Mutations in a minibinder against Pseudomonas profilin

Target, profilin from Pseudomonas: MSWQAYVDNNLVGTGFVSQGAILGLDGSTWASSPGLCIAPDQIKPVADGLAGILDLGELLKKGLTVNFKKYLVVSPPDSKIITGRGYGDGIVITKTKHSIIVGFHYDSMAPGKCASAVEKLADELIELGY

Starting binder, a 93-residue minibinder: GEIEVYIGVWEENGRIIRAAANVQTPDTELYFQFYTDAKTPEELIDQIIEKGAELFEKNPNSEKGKFYIENKDEIKKLIREKVLNTDYDLTPQ

Predicted starting complex, target first:
């Protein structure tokens, strides 16, 4: 299955994710929904925080900027899944061994179901060795 | 359950400061944003508490209203603790 098929089917296709992306740990985009612009310098520090390379608590302290939007982080500093709320939407970020998975949802969509869809894909990729 | 509070502050358009609060348990989430002119942590705390009351106390029969009212003292305490323990930049000039 291609990386774009994972985004389209296993994230957006669930109905709980409005847009999604899969990126390498260096922040390069492997696949993305149309219209997203996730810069490597926006997302790589988040992956480093999840990996314990950076202090995730410091990252959470000032919020999170992804896709040129600012989000209030609403997950604990030791969480393996970062959740955030912005104006009109929310974001969910996690990492696998070799990738970063990002899911967005509208305010009208359930944040918990978005997080579950992202986590399920992360688990599947981890089982496949990614 | 255990209540968690998250508070965020950021600027828009170089001069407008926006505040957001998230008060959550595993079962319930209260989330709101507003424009703020707060210049001190105490002003920010007061505005967050006032906004929460405005949004949730006026619907006492709703799930979110019941949660807020039943836990009001703890929510206020946690908001205060969070703001006082975080160094927010309230003067973005």
């Amino acid at each position: 299955m291609s990386w774009q098929a994972y985004v389209d089917n296993n994230l957006v296709g669930t109905g709980f994710v409005s847009q999604g992306a899969i990126l390498g740990l260096d922040g390069s985009t492997w696949a993305s929904s149309p219209g997203l612009c996730i810069a490597p310098d926006q997302i790589k520090p988040v992956a480093d925080g999840l990996a314990g390379i950076l202090d995730l608590g410091e990252l959470l302290k000032k919020g999170l900027t992804v896709n040129f939007k600012k989000y209030l982080v609403v997950s604990p500093p030791d969480s393996k899944i970062i959740t955030g709320r912005g104006y009109g939407d929310g974001i969910v970020i996690t990492k696998t061994k070799h990738s970063i998975i990002v899911g967005f949802h509208y305010d009208s969509m359930a944040p918990g179901k978005c997080a579950s869809a992202v986590e399920k894909l992360a688990d599947e990729l981890i089982e496949l060795g990614y | 359950g255990e209540i968690e509070v998250y508070i965020g502050v950021w600027e828009e358009n170089g001069r407008i400061i926006r505040a957001a609060a998230n008060v959550q348990t595993p079962d319930t989430e209260l989330y709101f944003q507003f424009y703020t002119d707060a210049k001190t942590p105490e002003e920010l705390i007061d505005q967050i508490i006032e906004k929460g009351a405005e949004l949730f106390e006026k619907n006492p029969n709703s799930e979110k209203g019941k949660f807020y009212i039943e836990n009001k003292d703890e929510i206020k305490k946690l908001i205060r603790e969070k703001v006082l323990n975080t160094d927010y930049d309230l003067t973005p000039q």

The site is a stretch of profilin strands and loops that offers hydrophobic side chains (Leu72, Val74, Tyr87), positive charges (Lys70, Arg85) and accessible backbone. Three binder strands lie against it. On the first, Tyr6 and Trp10 flank target Leu72. The second brings Asn22 and Gln24 to target Val74, and the third runs past target Arg85, Gly86 and Tyr87. All structures and binding effects described here are inferred by computation, not observed. Each design is made from, and compared with, the best so far, called the incumbent. Mutated residues always belong to the binder.

The first design changes Gln24 to Ile on the second strand, where the glutamine hydrogen bonds to the backbone of target Val74. It is predicted to bind far worse, and no reliable bound arrangement emerges. Isoleucine has no polar group, so the missing hydrogen bond is a plausible cause.

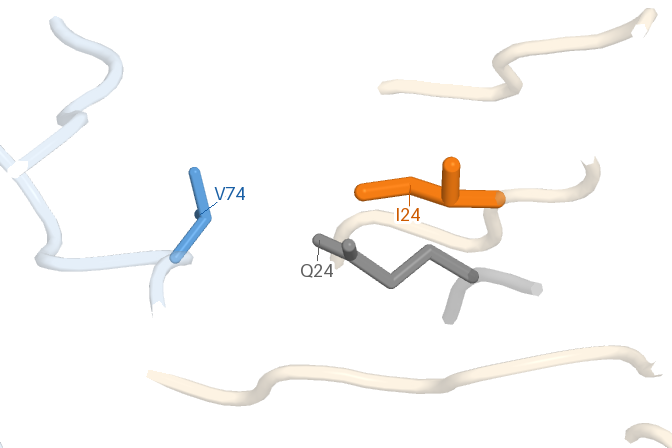
Gln24 to Ile beside target Val74, with the old side chain gray, the new one orange and target residues blue. These views use one predicted model apiece and draw its polar contacts as dashes; only those that persist from model to model count as bonds in the text.

The next design gives the same hydrogen-bonding position an aromatic ring, Gln24 to Trp. It ranks far lower, again without a dependable placement. Tryptophan can donate a hydrogen bond, but its rigid bulk probably cannot reach the backbone as the slender glutamine does.

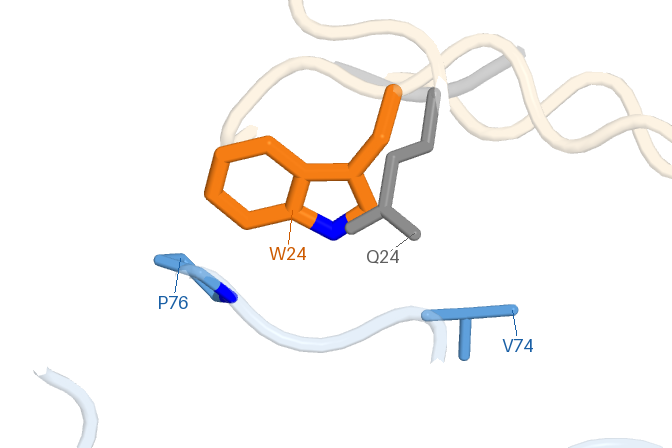
Gln24 to Trp, with target Val74 and Pro76.

Asn22 to Ile is paired with Gln33 to Glu. Asn22 rests against target Val74, while Gln33, on the third strand, lies on target Tyr87 and hydrogen bonds to the Gly86 backbone. The pair is predicted to be strongly deleterious and leaves the docking uncertain. A branched side chain may fit poorly at 22, and glutamate cannot donate the hydrogen bond at 33, but this design does not separate the two effects.

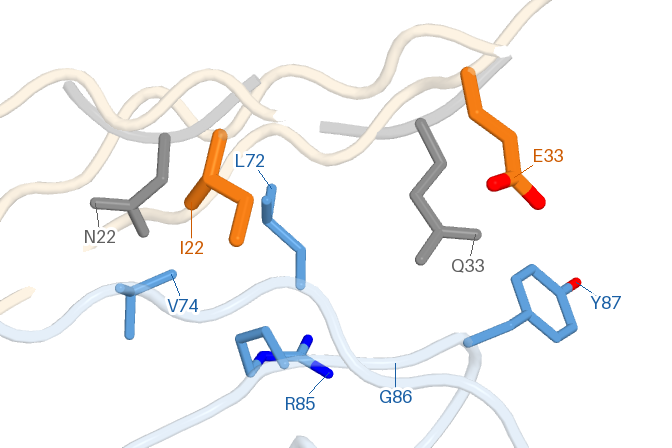
Asn22 to Ile and Gln33 to Glu, with target Leu72, Val74, Arg85, Gly86 and Tyr87.

Val9 to Ala, Tyr31 to Phe and Pro41 to Asp come together. Val9, on the first strand, and Pro41, in a helix, make no lasting target contact. Tyr31, on the third strand, leans on target Arg85 and hydrogen bonds to its backbone. Predicted affinity is higher, and all three mutations pass into the new incumbent. Phe31 packs against target Leu72, Arg85 and Gly86, and binder Ala20 now reaches Leu72. Without its hydroxyl, the ring may settle better against the leucine, although the other mutations could also contribute.

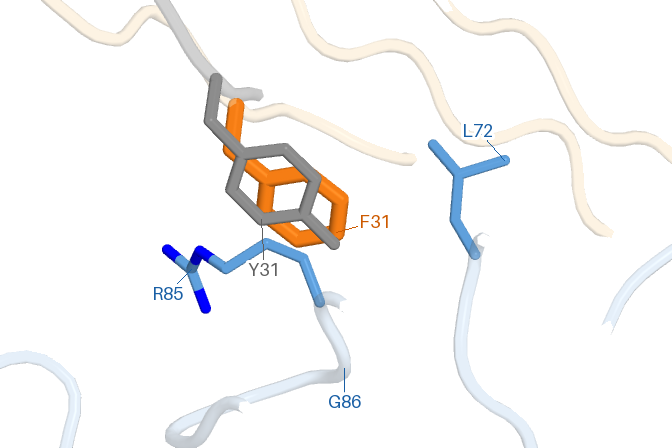
Tyr31 to Phe, with target Leu72, Arg85 and Gly86.

Asn22 to Tyr enlarges the side chain beside target Val74. This is predicted to destabilize the complex greatly. Tyr22 touches both Val74 and Arg85 of the target, while binder Glu29, the salt-bridge partner of Arg85, stops packing against it. The ring seems to intrude on that pairing.

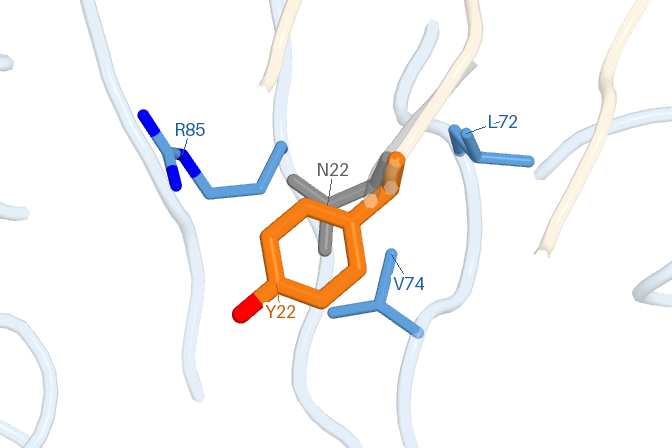
Asn22 to Tyr, with target Leu72, Val74 and Arg85.

Gln33 to Glu is now made alone, at a residue that in the incumbent only rests on target Tyr87. The design is predicted to bind better and becomes the incumbent. Glu33 keeps the same contact, so the contacts do not explain the gain, though a negative charge may suit a site bearing Lys70 and Arg85. The result casts suspicion on Ile22 in the earlier pair, with the caveat that the background has changed.

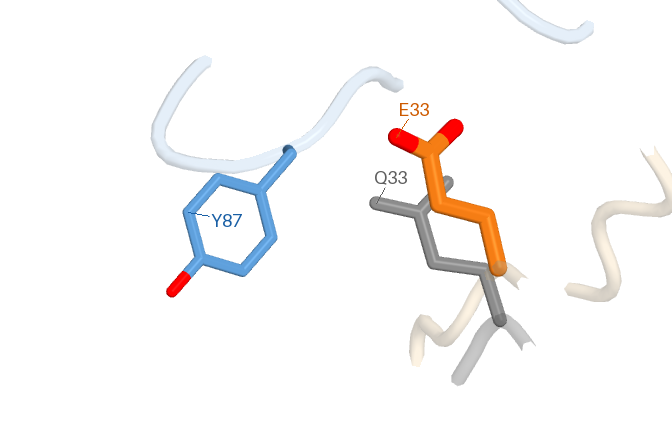
Gln33 to Glu, with target Tyr87.

Asn22 to His sets a smaller ring than tyrosine against target Val74. The design ranks lower. His22 also extends to target Arg85, but Glu29 keeps its packing. The milder penalty is consistent with limited room at this position.

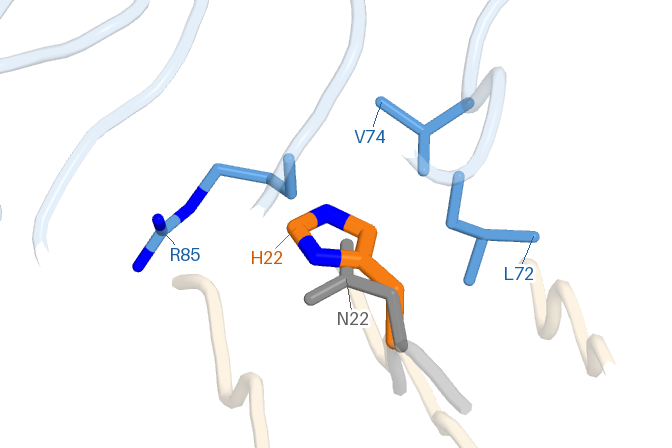
Asn22 to His, with target Leu72, Val74 and Arg85.

Another design combines Ile7 to Val, Phe31 to Lys and Glu33 to Ile. Ile7 grazes target Leu72, Phe31 covers Leu72, Arg85 and Gly86, and Glu33 lies on Tyr87. Predicted affinity is far lower, and the binder finds no convincing position. Trading a ring for a positive charge beside Arg85 is a likely cost, as is losing the acid at 33, but neither is isolated.

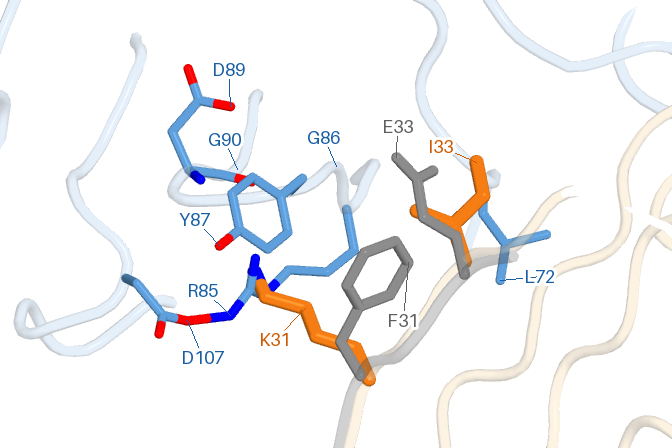
Phe31 to Lys and Glu33 to Ile, laid onto the earlier design's pose, with target Leu72, Arg85, Gly86, Tyr87, Asp89, Gly90 and Asp107.

Gly8 to Ala, Ala20 to Ser and Glu29 to Ser alter all three strands. Gly8 brushes target Leu72, Ala20 packs against it, and Glu29 forms the salt bridge with target Arg85. The set is predicted to bind much worse, with no trustworthy model of the complex. Serine cannot replace the ion pair, and added bulk or polarity near Leu72 may compound the loss.

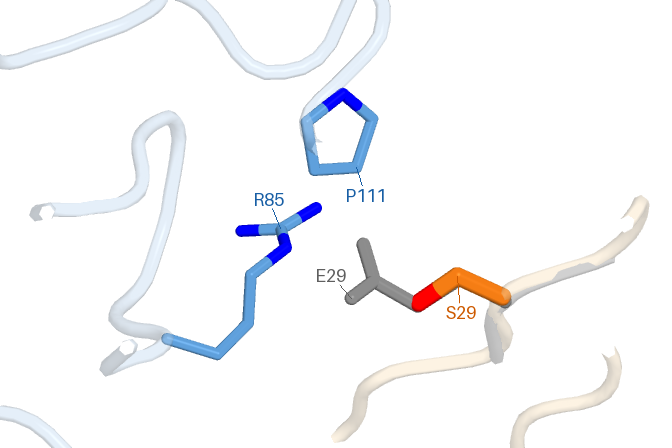
Glu29 to Ser, laid onto the earlier design's pose, with target Arg85 and Pro111.

Arg18 to Val and Tyr35 to Gly trim two long side chains. Arg18, on the second strand, only skims target Lys70 in the incumbent, and Tyr35, on the third, has no persistent target contact. The design ranks far higher, and both mutations are carried forward. Neither new residue holds the target, but the binder shifts. Its Ala9 forms a backbone-to-backbone hydrogen bond with target Lys61, Ala19 meets Leu72, and Asp27 hydrogen bonds to the Gly112 backbone. In exchange, Trp10 leaves Leu72, and Asn22 and Gln24 release Val74. Removing bulk, along with a positive charge near Lys70, may permit this new seating, though the share of each mutation is unknown.

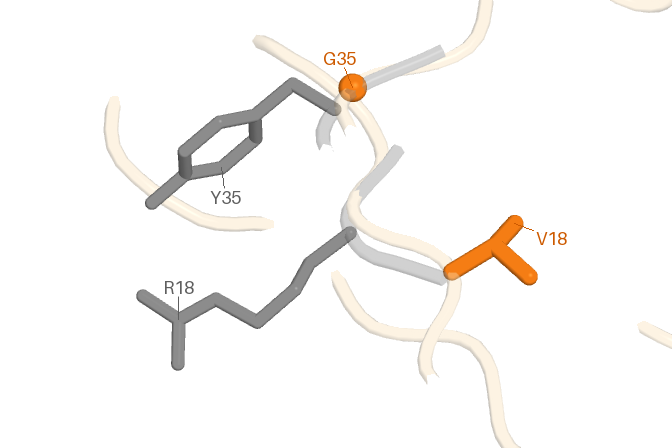
Arg18 to Val and Tyr35 to Gly, with the old binder laid onto the new pose and no target residue close enough to draw.

Ile7 to Trp and Trp10 to Glu both fall on the first strand. Ile7 lightly touches target Leu60, Lys61 and Leu72, and Trp10 lies across Gly63 and Lys70. The pair is predicted to be highly deleterious and yields no credible docking. Glutamate could complement Lys70 but gives up a broad packing surface, and tryptophan at 7 may crowd the nearby backbone hydrogen bond.

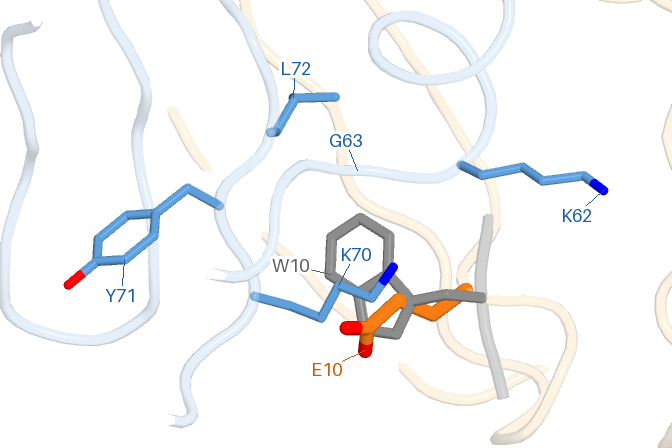
Trp10 to Glu, laid onto the earlier design's pose, with target Lys62, Gly63, Lys70, Tyr71 and Leu72.

Ala9 to Gln accompanies Phe31 to His. Ala9 makes the backbone bond to target Lys61, and Phe31 sits on Leu72, Arg85 and Gly86. This design is predicted to bind worse. Gln9 preserves the bond, as expected of a main-chain interaction, while His31 keeps Leu72 and Arg85 but loses Gly86. Binder Trp10 and Ala20 regain Leu72 and Asn22 regains Val74, whereas Ala19 and Asp27 lose their contacts. This suggests a drift toward the earlier seating, which either mutation could cause.

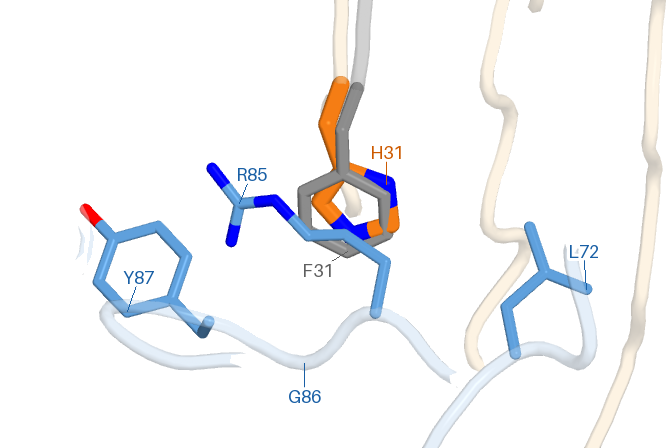
Phe31 to His, with target Leu72, Arg85, Gly86 and Tyr87.

Ile7 to Phe is combined with Glu29 to Arg and Glu33 to Lys. Ile7 is at the fringe of target Leu60, Lys61 and Leu72, Glu29 pairs with Arg85, and Glu33 now just brushes Gly86 and Tyr87. Predicted affinity falls sharply, and the binder's placement is unresolved. Reversing both charges probably turns attraction to Arg85 into repulsion, though the larger residue at 7 may also matter.

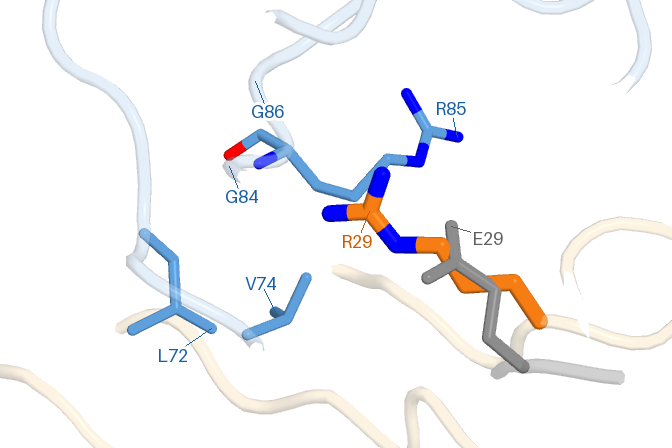
Glu29 to Arg, laid onto the earlier design's pose, with target Leu72, Val74, Gly84, Arg85 and Gly86.

Phe31 to Tyr restores the hydroxyl on the ring that contacts target Leu72, Arg85 and Gly86. The design ranks far lower. Tyr31 stays on Arg85 and hydrogen bonds to the Gly86 backbone but leaves Leu72. Binder Ala9 loses its bond to target Lys61, and Trp10 comes off Gly63. This single mutation isolates the hydroxyl, whose hydrogen bond appears to come at the expense of a better overall fit.

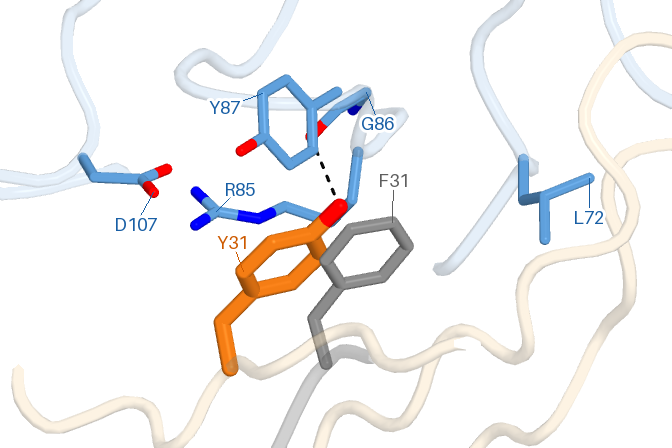
Phe31 to Tyr, with target Leu72, Arg85, Gly86, Tyr87 and Asp107.

Pro26 to Ala is made with Phe31 to Leu. Pro26, in a loop, grazes target Pro111 and Gly112, and Phe31 spans Leu72, Arg85 and Gly86. Together they are predicted to destabilize the complex severely. The binder moves, neither new residue keeps a steady target contact, and binder Tyr6 and Tyr88 part from target Leu72 and Lys61, respectively. Leucine may be a poor substitute for a flat ring, or the loop may need proline's stiffness.

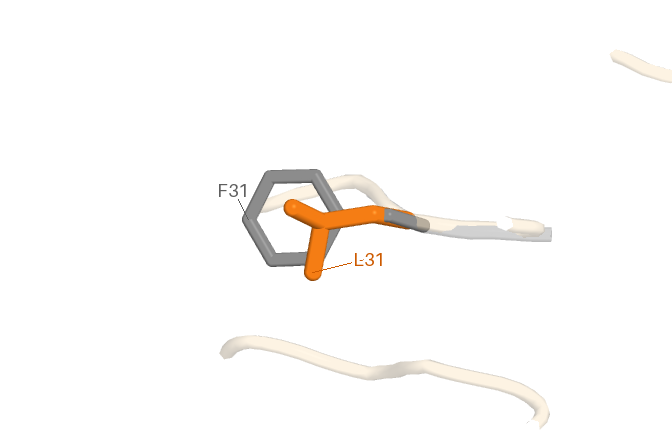
Phe31 to Leu, with the old binder laid onto the new pose and no target residue close enough to draw.

Ile17 to Leu exchanges isomers at a second-strand position with no regular target contact. It is predicted to bind far worse, and no well-defined complex results. The contacts offer no explanation. Isoleucine favors strands more than leucine does, so the binder's own structure may be affected.

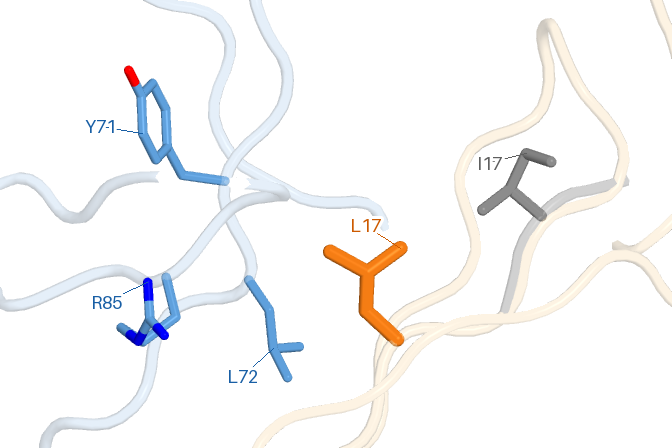
Ile17 to Leu, laid onto the earlier design's pose, with target Tyr71, Leu72 and Arg85.

Ala21 to Met is joined to Phe31 to Tyr. Ala21 makes glancing contact with target Leu72 and Val74, and Phe31 rests on Leu72, Arg85 and Gly86. Predicted affinity is much lower. Met21 packs against Val74, but Tyr31 again bonds to the Gly86 backbone and leaves Leu72, and binder Tyr88 loses target Lys61. Tyr31 alone carries a large penalty, which methionine evidently does not rescue.

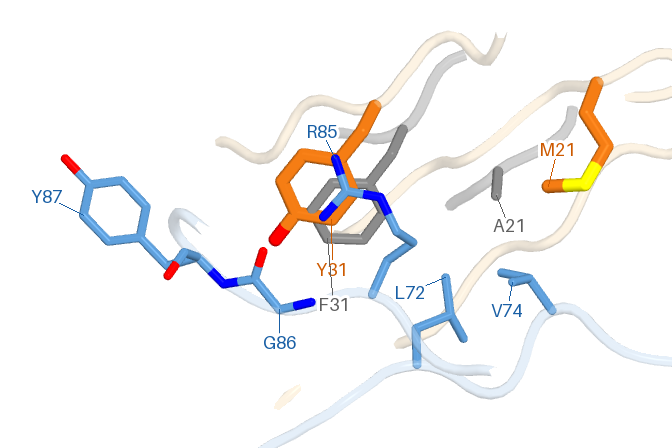
Phe31 to Tyr and Ala21 to Met, with target Leu72, Val74, Arg85, Gly86 and Tyr87.

Glu33 to His replaces the acid at the margin of target Gly86 and Tyr87. The mutation is predicted to be about neutral, and the incumbent stays. His33 packs against Tyr87, binder Trp10 and Glu12 hydrogen bond to that tyrosine, and Trp10 also reaches target Leu72. These gains may merely offset the lost charge.

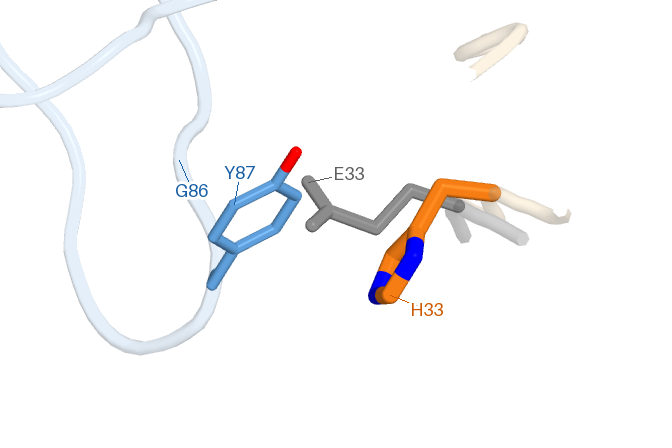
Glu33 to His, with target Gly86 and Tyr87.

The best design overall carries Val9 to Ala, Arg18 to Val, Tyr31 to Phe, Gln33 to Glu, Tyr35 to Gly and Pro41 to Asp. It ranks far higher than the start, and its interface is predicted with confidence.

Its sequence: GEIEVYIGAWEENGRIIVAAANVQTPDTELFFEFGTDAKTDEELIDQIIEKGAELFEKNPNSEKGKFYIENKDEIKKLIREKVLNTDYDLTPQ

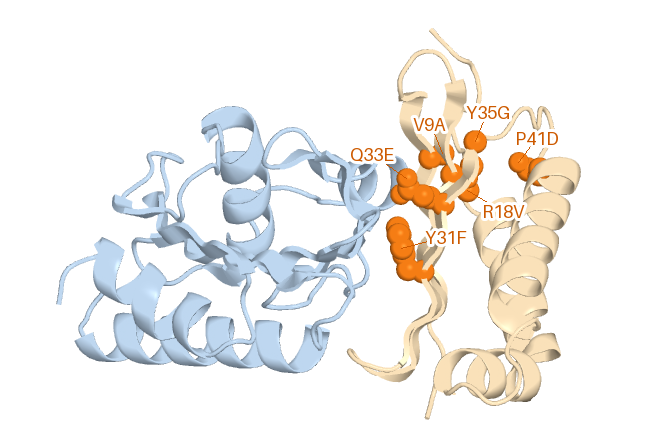
The whole final complex, with the target pale blue, the binder pale orange and side chains that differ from the start as orange spheres.

The predictions favor a binder that covers target Leu72 with nonpolar surface, supplied by Tyr6, Ala19 and Phe31. Position 31 does best with a plain aromatic ring that also lies on target Arg85 and Gly86, next to an acid at 29 for the Arg85 salt bridge. Binder Tyr6 extends to target Val74 and Ser75, and the broad ring of Trp10 covers Gly63 and Lys70. Target Lys61 is held by the backbones of binder Ala9 and Asp87 and by packing from Thr86 and Tyr88, while binder Asp27 reaches the target Gly112 backbone. Smaller side chains at 18 and 35 are favored as a pair, and position 33 accepts glutamate or histidine.

The predictions disfavor a hydroxyl on the ring at 31 and leucine in place of Ile17. In the earlier seating, they also disfavor rings at 22 and isoleucine or tryptophan at 24. Positive charges facing Arg85 and large residues at 7 look unfavorable too, although they appear only alongside other mutations.